A binder for this site has to cope with mixed chemistry. Greasy leucine and isoleucine side chains lie among histidines, lysines and an arginine, on a surface made largely of loop and helix. The problem is to cover the nonpolar parts without stranding polar groups away from water.

The target is a cytidyltransferase-like domain-containing protein from Bacillaceae: MNSKLVTVNSLVDIVKEQKKKQHNIILAGGCFDFFHPGHLDYLREAKLLNGVVIVGVNSDQSFTKVKGKPPLFTFMDRVSILSALEYVDYVVKIDEFNLADMIEKIKPNYFVKGIDYKGKLIPEHRTAHIVGTKVLCLGKRKRFSSTELKNTLKY

The starting design is an 86-residue minibinder: MKKPTPQEFVDAAVALIEDNEEMKSILMAFLGPGTKAGPDGKLIFPDDFNEEKRLEEFKNEEGKTEEEKELVKILEKVLKEMKKQQ

Co-folded model of the target and the binder:
């Protein structure tokens, strides 16, 4: 199976070439641990913005800092799942708490977050304003969560 | 009652902004580069941050977009309501 994982340096070059072709650049973020249909809805809506969908995925280390616990699936497991999706064009590793640095580096047309971020003020908002990135909240409210599913599946 | 905190000011502003992501982007820029988000989504303000002083500075800036002017109206409303609750 071909991985869609790219380094930050390769991603910067890819984005430059895609912008020359006048393609939209869409940056989507997430931990993507226990993958569920809500994740699929989110990524499908990102692809409907009509462009190159880049998914920033937390490393195991940054995941642990964000969530307070290590992920159920390793970074490479999560990358493998995302790489199989038709809606995902590239995956990049995120070692920070958030995607503000990535937004600054690639200056996407859209930065997308899950619907649970409605009503929240996040650091990506400042960076998006500075570089001209439009922020959107996508997905359907209250279908699934990785934490709830993990708890439901315990023996 | 105590004077409202900067976090309470921001929370009230976000409640009025609701789903408007562009206004949230402008609000976060308004708060300045010294204001950072912590991992729980709460903000960390510089020790000398003052929301009234910052709003007065922002109101006096030239060349505001229509969206920035709308943010001024929202923040003025928030400050007015917070003063009524003192």
């Amino acid at each position: 199976m071909n991985s869609k994982l790219v380094t930050v340096n390769s991603l910067v070059d890819i984005v430059k070439e895609q912008k020359k072709k006048q393609h939209n650049i869409i940056l989507a973020g997430g931990c993507f641990d226990f993958f569920h249909p809500g994740h699929l809805d989110y990524l499908r809506e990102a692809k409907l913005l009509n462009g190159v969908v880049i998914v920033g995925v937390n490393s195991d280390q940054s995941f642990t800092k964000v969530k307070g616990k290590p992920p159920l699936f390793t970074f490479m497991d999560r990358v493998s799942i995302l790489s199989a999706l038709e809606y995902v064009d590239y995956v990049v590793k995120i070692d920070e708490f958030n995607l503000a640095d990535m937004i600054e580096k690639i200056k996407p047309n859209y930065f997308v977050k899950g619907i649970d971020y409605k009503g929240k003020l996040i650091p990506e908002h400042r960076t998006a304003h500075i570089v001209g990135t439009k922020v959107l909240c996508l997905g359907k409210r209250k279908r699934f969560s990785s934490t709830e599913l993990k708890n439901t599946l315990k023996y | 009652m105590k004077k409202p905190t900067p976090q309470e000011f921001v929370d009230a502003a976000v409640a009025l902004i609701e789903d408007n992501e562009e206004m949230k982007s402008i609000l976060m820029a308004f708060l300045g580069p010294g204001t950072k988000a912590g991992p729980d989504g709460k903000l960390i303000f510089p020790d000398d941050f003052n929301e009234e002083k910052r709003l007065e500075e922002f109101k006096n800036e030239e060349g505001k977009t229509e969206e920035e002017k709308e943010l001024v109206k929202i923040l003025e409303k928030v400050l007015k309501e917070m003063k009524k609750q003192q």

All structures and binding effects here come from prediction, not laboratory measurement. Each step edits the baseline, meaning the best design so far.

## Step 1: Positions 33 and 68

The edits are P to I at position 33 and E to M at position 68. The binder's loop residue P33 grazes target R126, while E68, in helix 4, grazes target H129. Note: the pair is expected to weaken the complex. No reliable binding mode emerges, and the two effects cannot be separated.

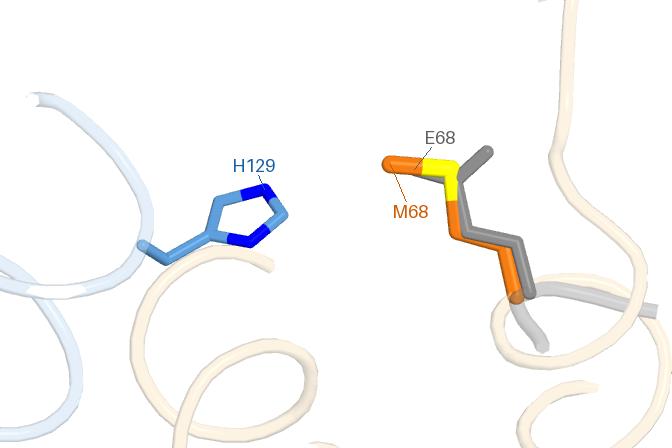
E to M at position 68 beside target H129, with the old side chain gray, the new one orange and target residues blue. Only one of the repeated predictions is pictured each time, with dashes for its possible hydrogen bonds; the text follows the consensus of the predictions, so the two can differ.

## Step 2: Position 18

E to Q at position 18 neutralizes a loop residue with no consistent target contact. The variant is predicted to keep its affinity. Q18 only brushes target G119, so charge probably matters little here. The baseline stays.

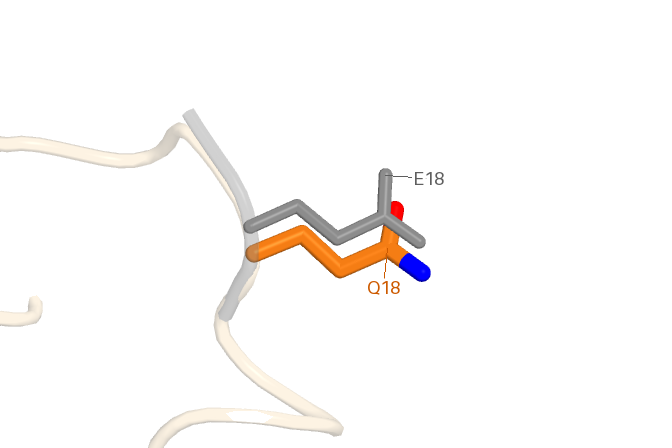
E to Q at position 18, with no target residue close enough to draw.

## Step 3: Position 27

L to F at position 27 enlarges a helix 2 residue resting on target L121. Once it is introduced, modelled binding is neither tighter nor weaker. F27 covers the same leucine, suggesting that either hydrophobic side chain serves. Elsewhere, binder V14 reaches target L121, and target K113 gains a salt bridge with binder E21 but also a like-charged neighbor in binder K24. The baseline keeps leucine.

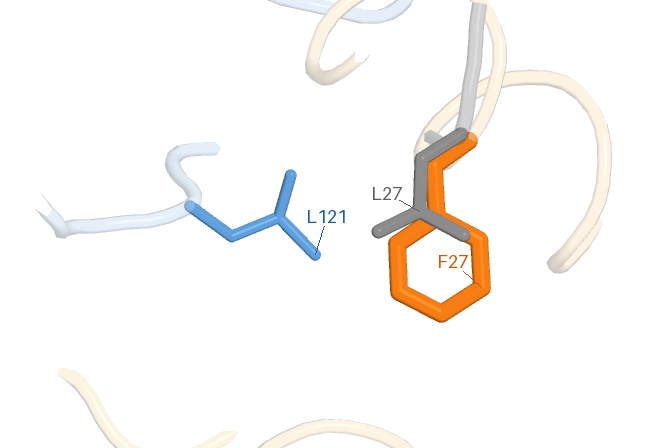
L to F at position 27 beside target L121.

## Step 4: Position 25

Next is S to D at position 25, in helix 2. The serine lies against target H125 and H129 and hydrogen bonds to the H125 backbone. Note: this edit is expected to weaken the complex. The placement becomes uncertain, perhaps because a carboxylate is costly to bury in such close quarters.

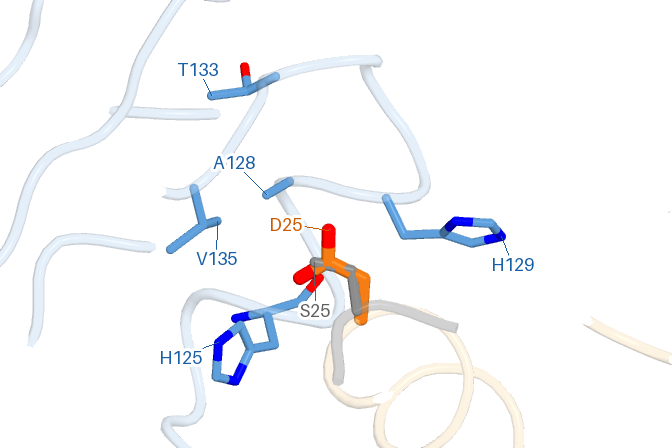
S to D at position 25 near target H125, H129 and V135.

## Step 5: Position 29

A to E at position 29 changes a helix 2 residue that touches target H129. The variant loses predicted affinity and has no dependable pose. This patch may prefer an uncharged partner, despite target R126 nearby.

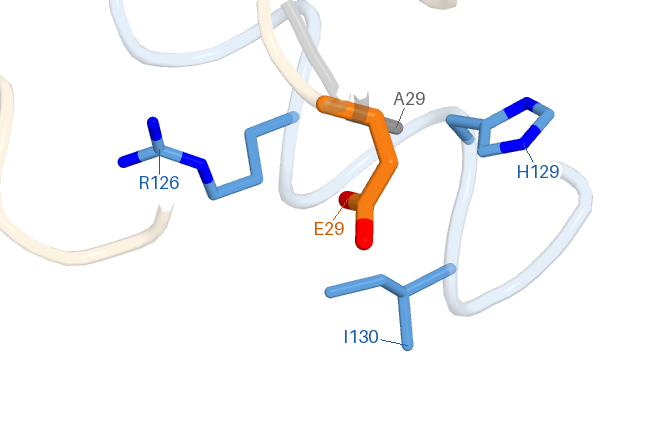
A to E at position 29 near target R126, H129 and I130.

## Step 6: Position 28

M to I at position 28 alters a central helix 2 residue, which contacts target L121, H125 and R126 and hydrogen bonds to R126 through its backbone. With isoleucine in place, the design becomes a weaker binder in the prediction. No clear pose is found. A branched side chain probably cannot follow flexible methionine's path among these residues.

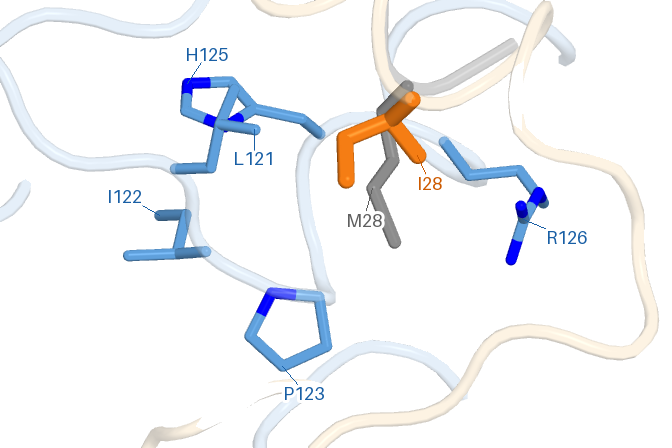
M to I at position 28 among target L121, H125 and R126.

## Step 7: Positions 33 and 35

This step combines P to E at position 33 with T to E at position 35. In this binder loop, P33 skims target R126 and the T35 backbone hydrogen bonds to it. Note: the pair is expected to weaken the complex. The pose is unresolved. Acids beside an arginine look attractive, but either edit might disturb the loop's shape.

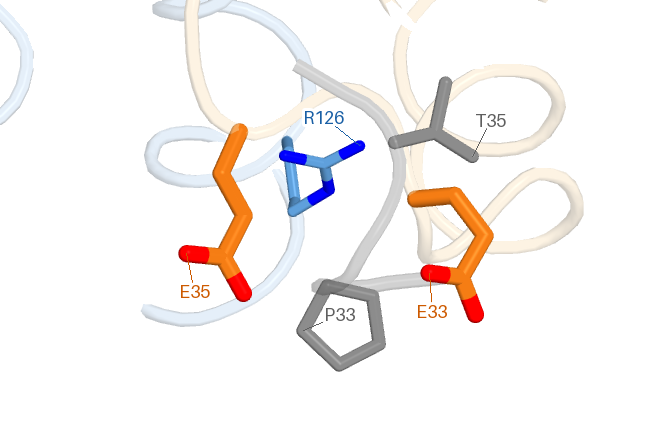
T to E at position 35 and P to E at position 33 near target R126, with the variant laid onto the earlier design's pose.

## Step 8: Position 27

L to P at position 27 replaces the leucine lying on target L121. The variant is computed to lose affinity and cannot be placed reliably. Proline lacks a backbone NH, so it likely distorts helix 2 as well as shrinking the hydrophobic contact.

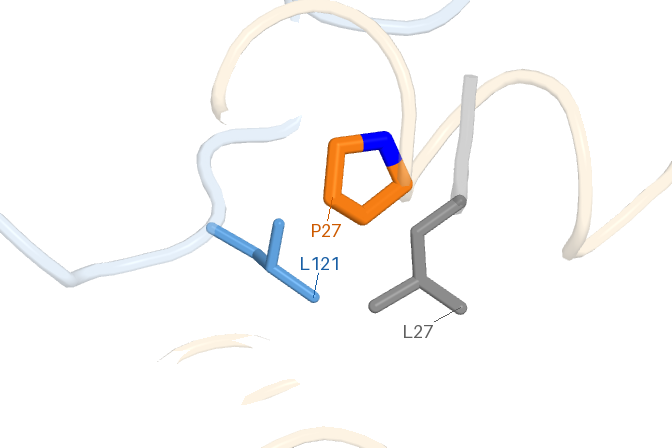
L to P at position 27 beside target L121.

## Step 9: Position 39

P to V at position 39 changes a loop residue with no lasting target contact. Once it is introduced, predicted binding is about the same. V39 meets target F97 and binder V14 reaches target L121, but these extra contacts bring no evident benefit. The baseline is unchanged.

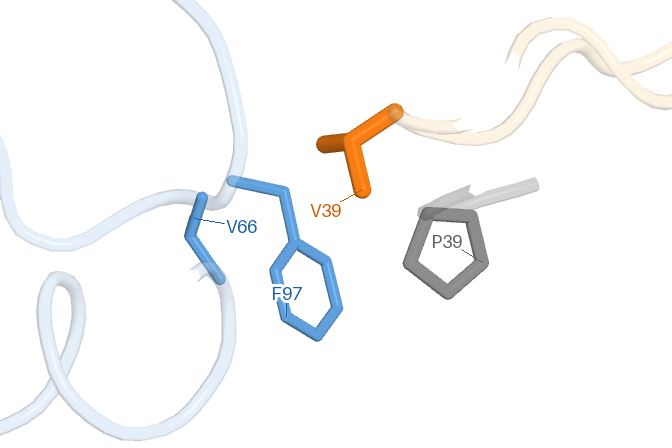
P to V at position 39 near target V66 and F97.

## Step 10: Position 29

A to Y at position 29 puts a ring where alanine touches target H129. Note: this edit is expected to strengthen the complex greatly. Y29 spans target H129 and I130. Binder V14 now packs against target L121, and binder E68 against H129, while binder S25 loses its hydrogen bond to the target backbone. The broad, neutral ring probably covers surface that alanine leaves bare and glutamate suits poorly. This becomes the baseline.

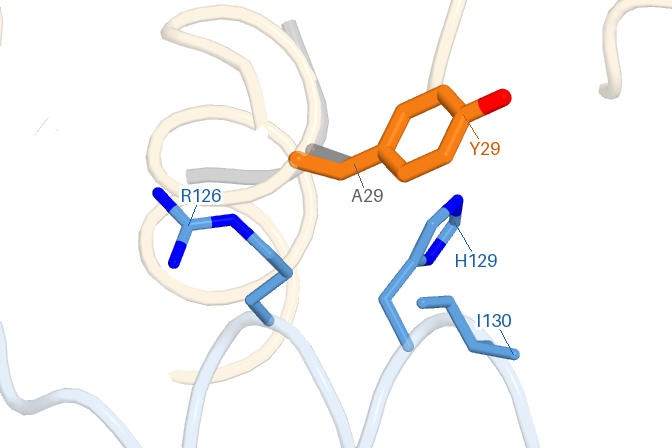
A to Y at position 29 near target R126, H129 and I130.

## Step 11: Positions 28 and 68

The edits are M to Y at position 28 and E to M at position 68. Binder M28 sits among target L121, H125 and R126, and binder E68 now hydrogen bonds to target H129. The variant loses much of its predicted affinity, with no trustworthy pose. Tyrosine may crowd the methionine's niche, and M68 cannot offer the same hydrogen bond, but neither edit is tested alone.

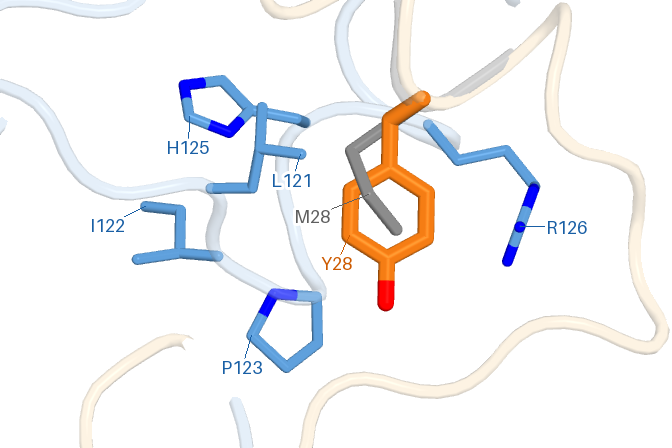
M to Y at position 28 among target L121, H125 and R126.

## Step 12: Position 37

A to V at position 37 enlarges a strand 1 residue facing target I122 and P123. Once it is introduced, the design becomes a tighter binder in the model. V37 has the same partners, so it probably fills the nonpolar space more fully, and valine also suits strands. The edit joins the baseline.

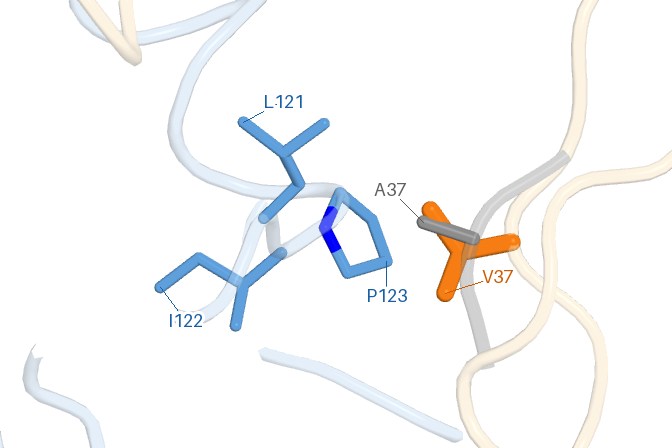
A to V at position 37 near target L121, I122 and P123.

## Step 13: Positions 19 and 27

Here D to G at position 19 accompanies L to E at position 27. The binder's loop residue D19 forms a salt bridge with target K118, and binder L27 covers target L121. Note: the pair is expected to weaken the complex severely. No credible pose remains. Losing the bridge or putting charge against leucine could each be responsible.

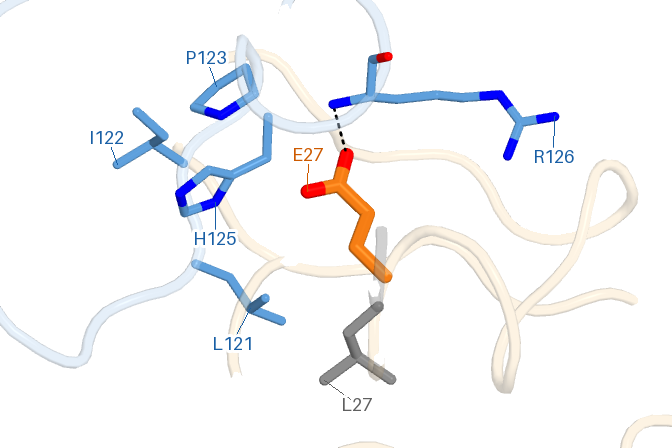
L to E at position 27 near target L121, I122 and P123.

## Step 14: Position 43

L to P at position 43 changes a strand 2 residue that only just reaches target L121. The variant is predicted to keep its affinity. P43 makes the same glancing contact, suggesting that little depends on this side chain. The baseline retains leucine.

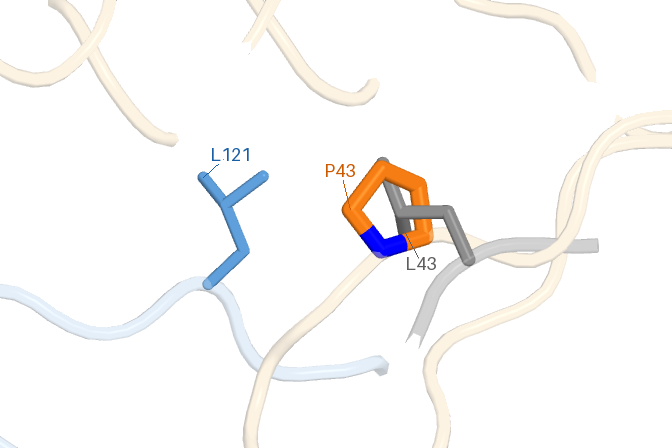
L to P at position 43 beside target L121.

## Step 15: Position 27

L to K at position 27 swaps the leucine on target L121 for a positive residue. Once it is introduced, the design becomes a far weaker binder by prediction, without a convincing pose. Since phenylalanine is tolerated, the likely trouble is charge at a hydrophobic contact.

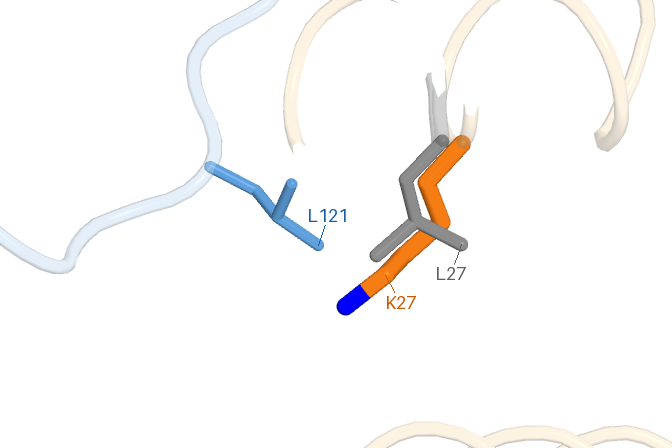
L to K at position 27 beside target L121.

## Step 16: Positions 24 and 35

The edits are K to L at position 24 and T to V at position 35. Binder K24, in helix 2, lies across target G119, L121 and H125, while binder T35 no longer holds a regular contact. Note: the pair is expected to strengthen the complex. L24 keeps the lysine's partners. The backbones of binder M28, G32 and V35 regain hydrogen bonds to target R126, and binder P33 loses its contact there. Leucine may suit this lysine-flanked patch better, and valine may settle the loop, but the credit cannot be divided. Both edits are carried forward.

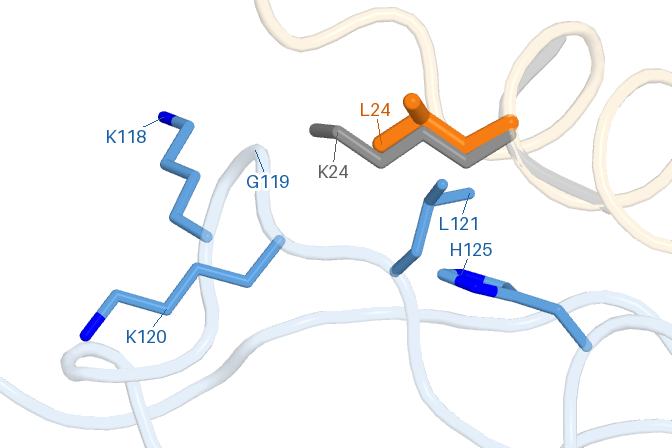
K to L at position 24 near target K118, G119, L121 and H125.

## What this target wants

The best design overall carries L24, Y29, V35 and V37. It has a confidently modelled interface and is predicted to bind far better than the start.

Final sequence: MKKPTPQEFVDAAVALIEDNEEMLSILMYFLGPGVKVGPDGKLIFPDDFNEEKRLEEFKNEEGKTEEEKELVKILEKVLKEMKKQQ

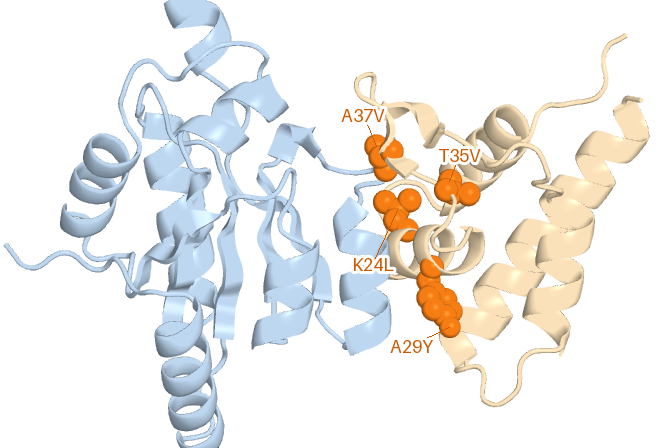
The final complex, with the target pale blue, the binder pale orange and side chains that differ from the start as orange spheres.

The predictions favor a largely uncharged face on binder helix 2: leucine or phenylalanine at 27 against target L121, flexible methionine at 28, serine at 25, and tyrosine at 29 over target H129 and I130. They also favor valine at 37 against target I122 and P123, and leucine at 24 together with valine at 35.

Polar contacts frame this core. Binder D19 pairs with target K118, binder E21 hydrogen bonds to target G119 and H125, binder E68 does so to target H129, and the binder backbone engages target R126. Their individual contributions remain untested.

The predictions argue against acids at binder positions 25 and 29, lysine or proline at 27, isoleucine at 28, and paired glutamates at 33 and 35. The substitutions tried at the peripheral positions 18, 39 and 43 make little computed difference.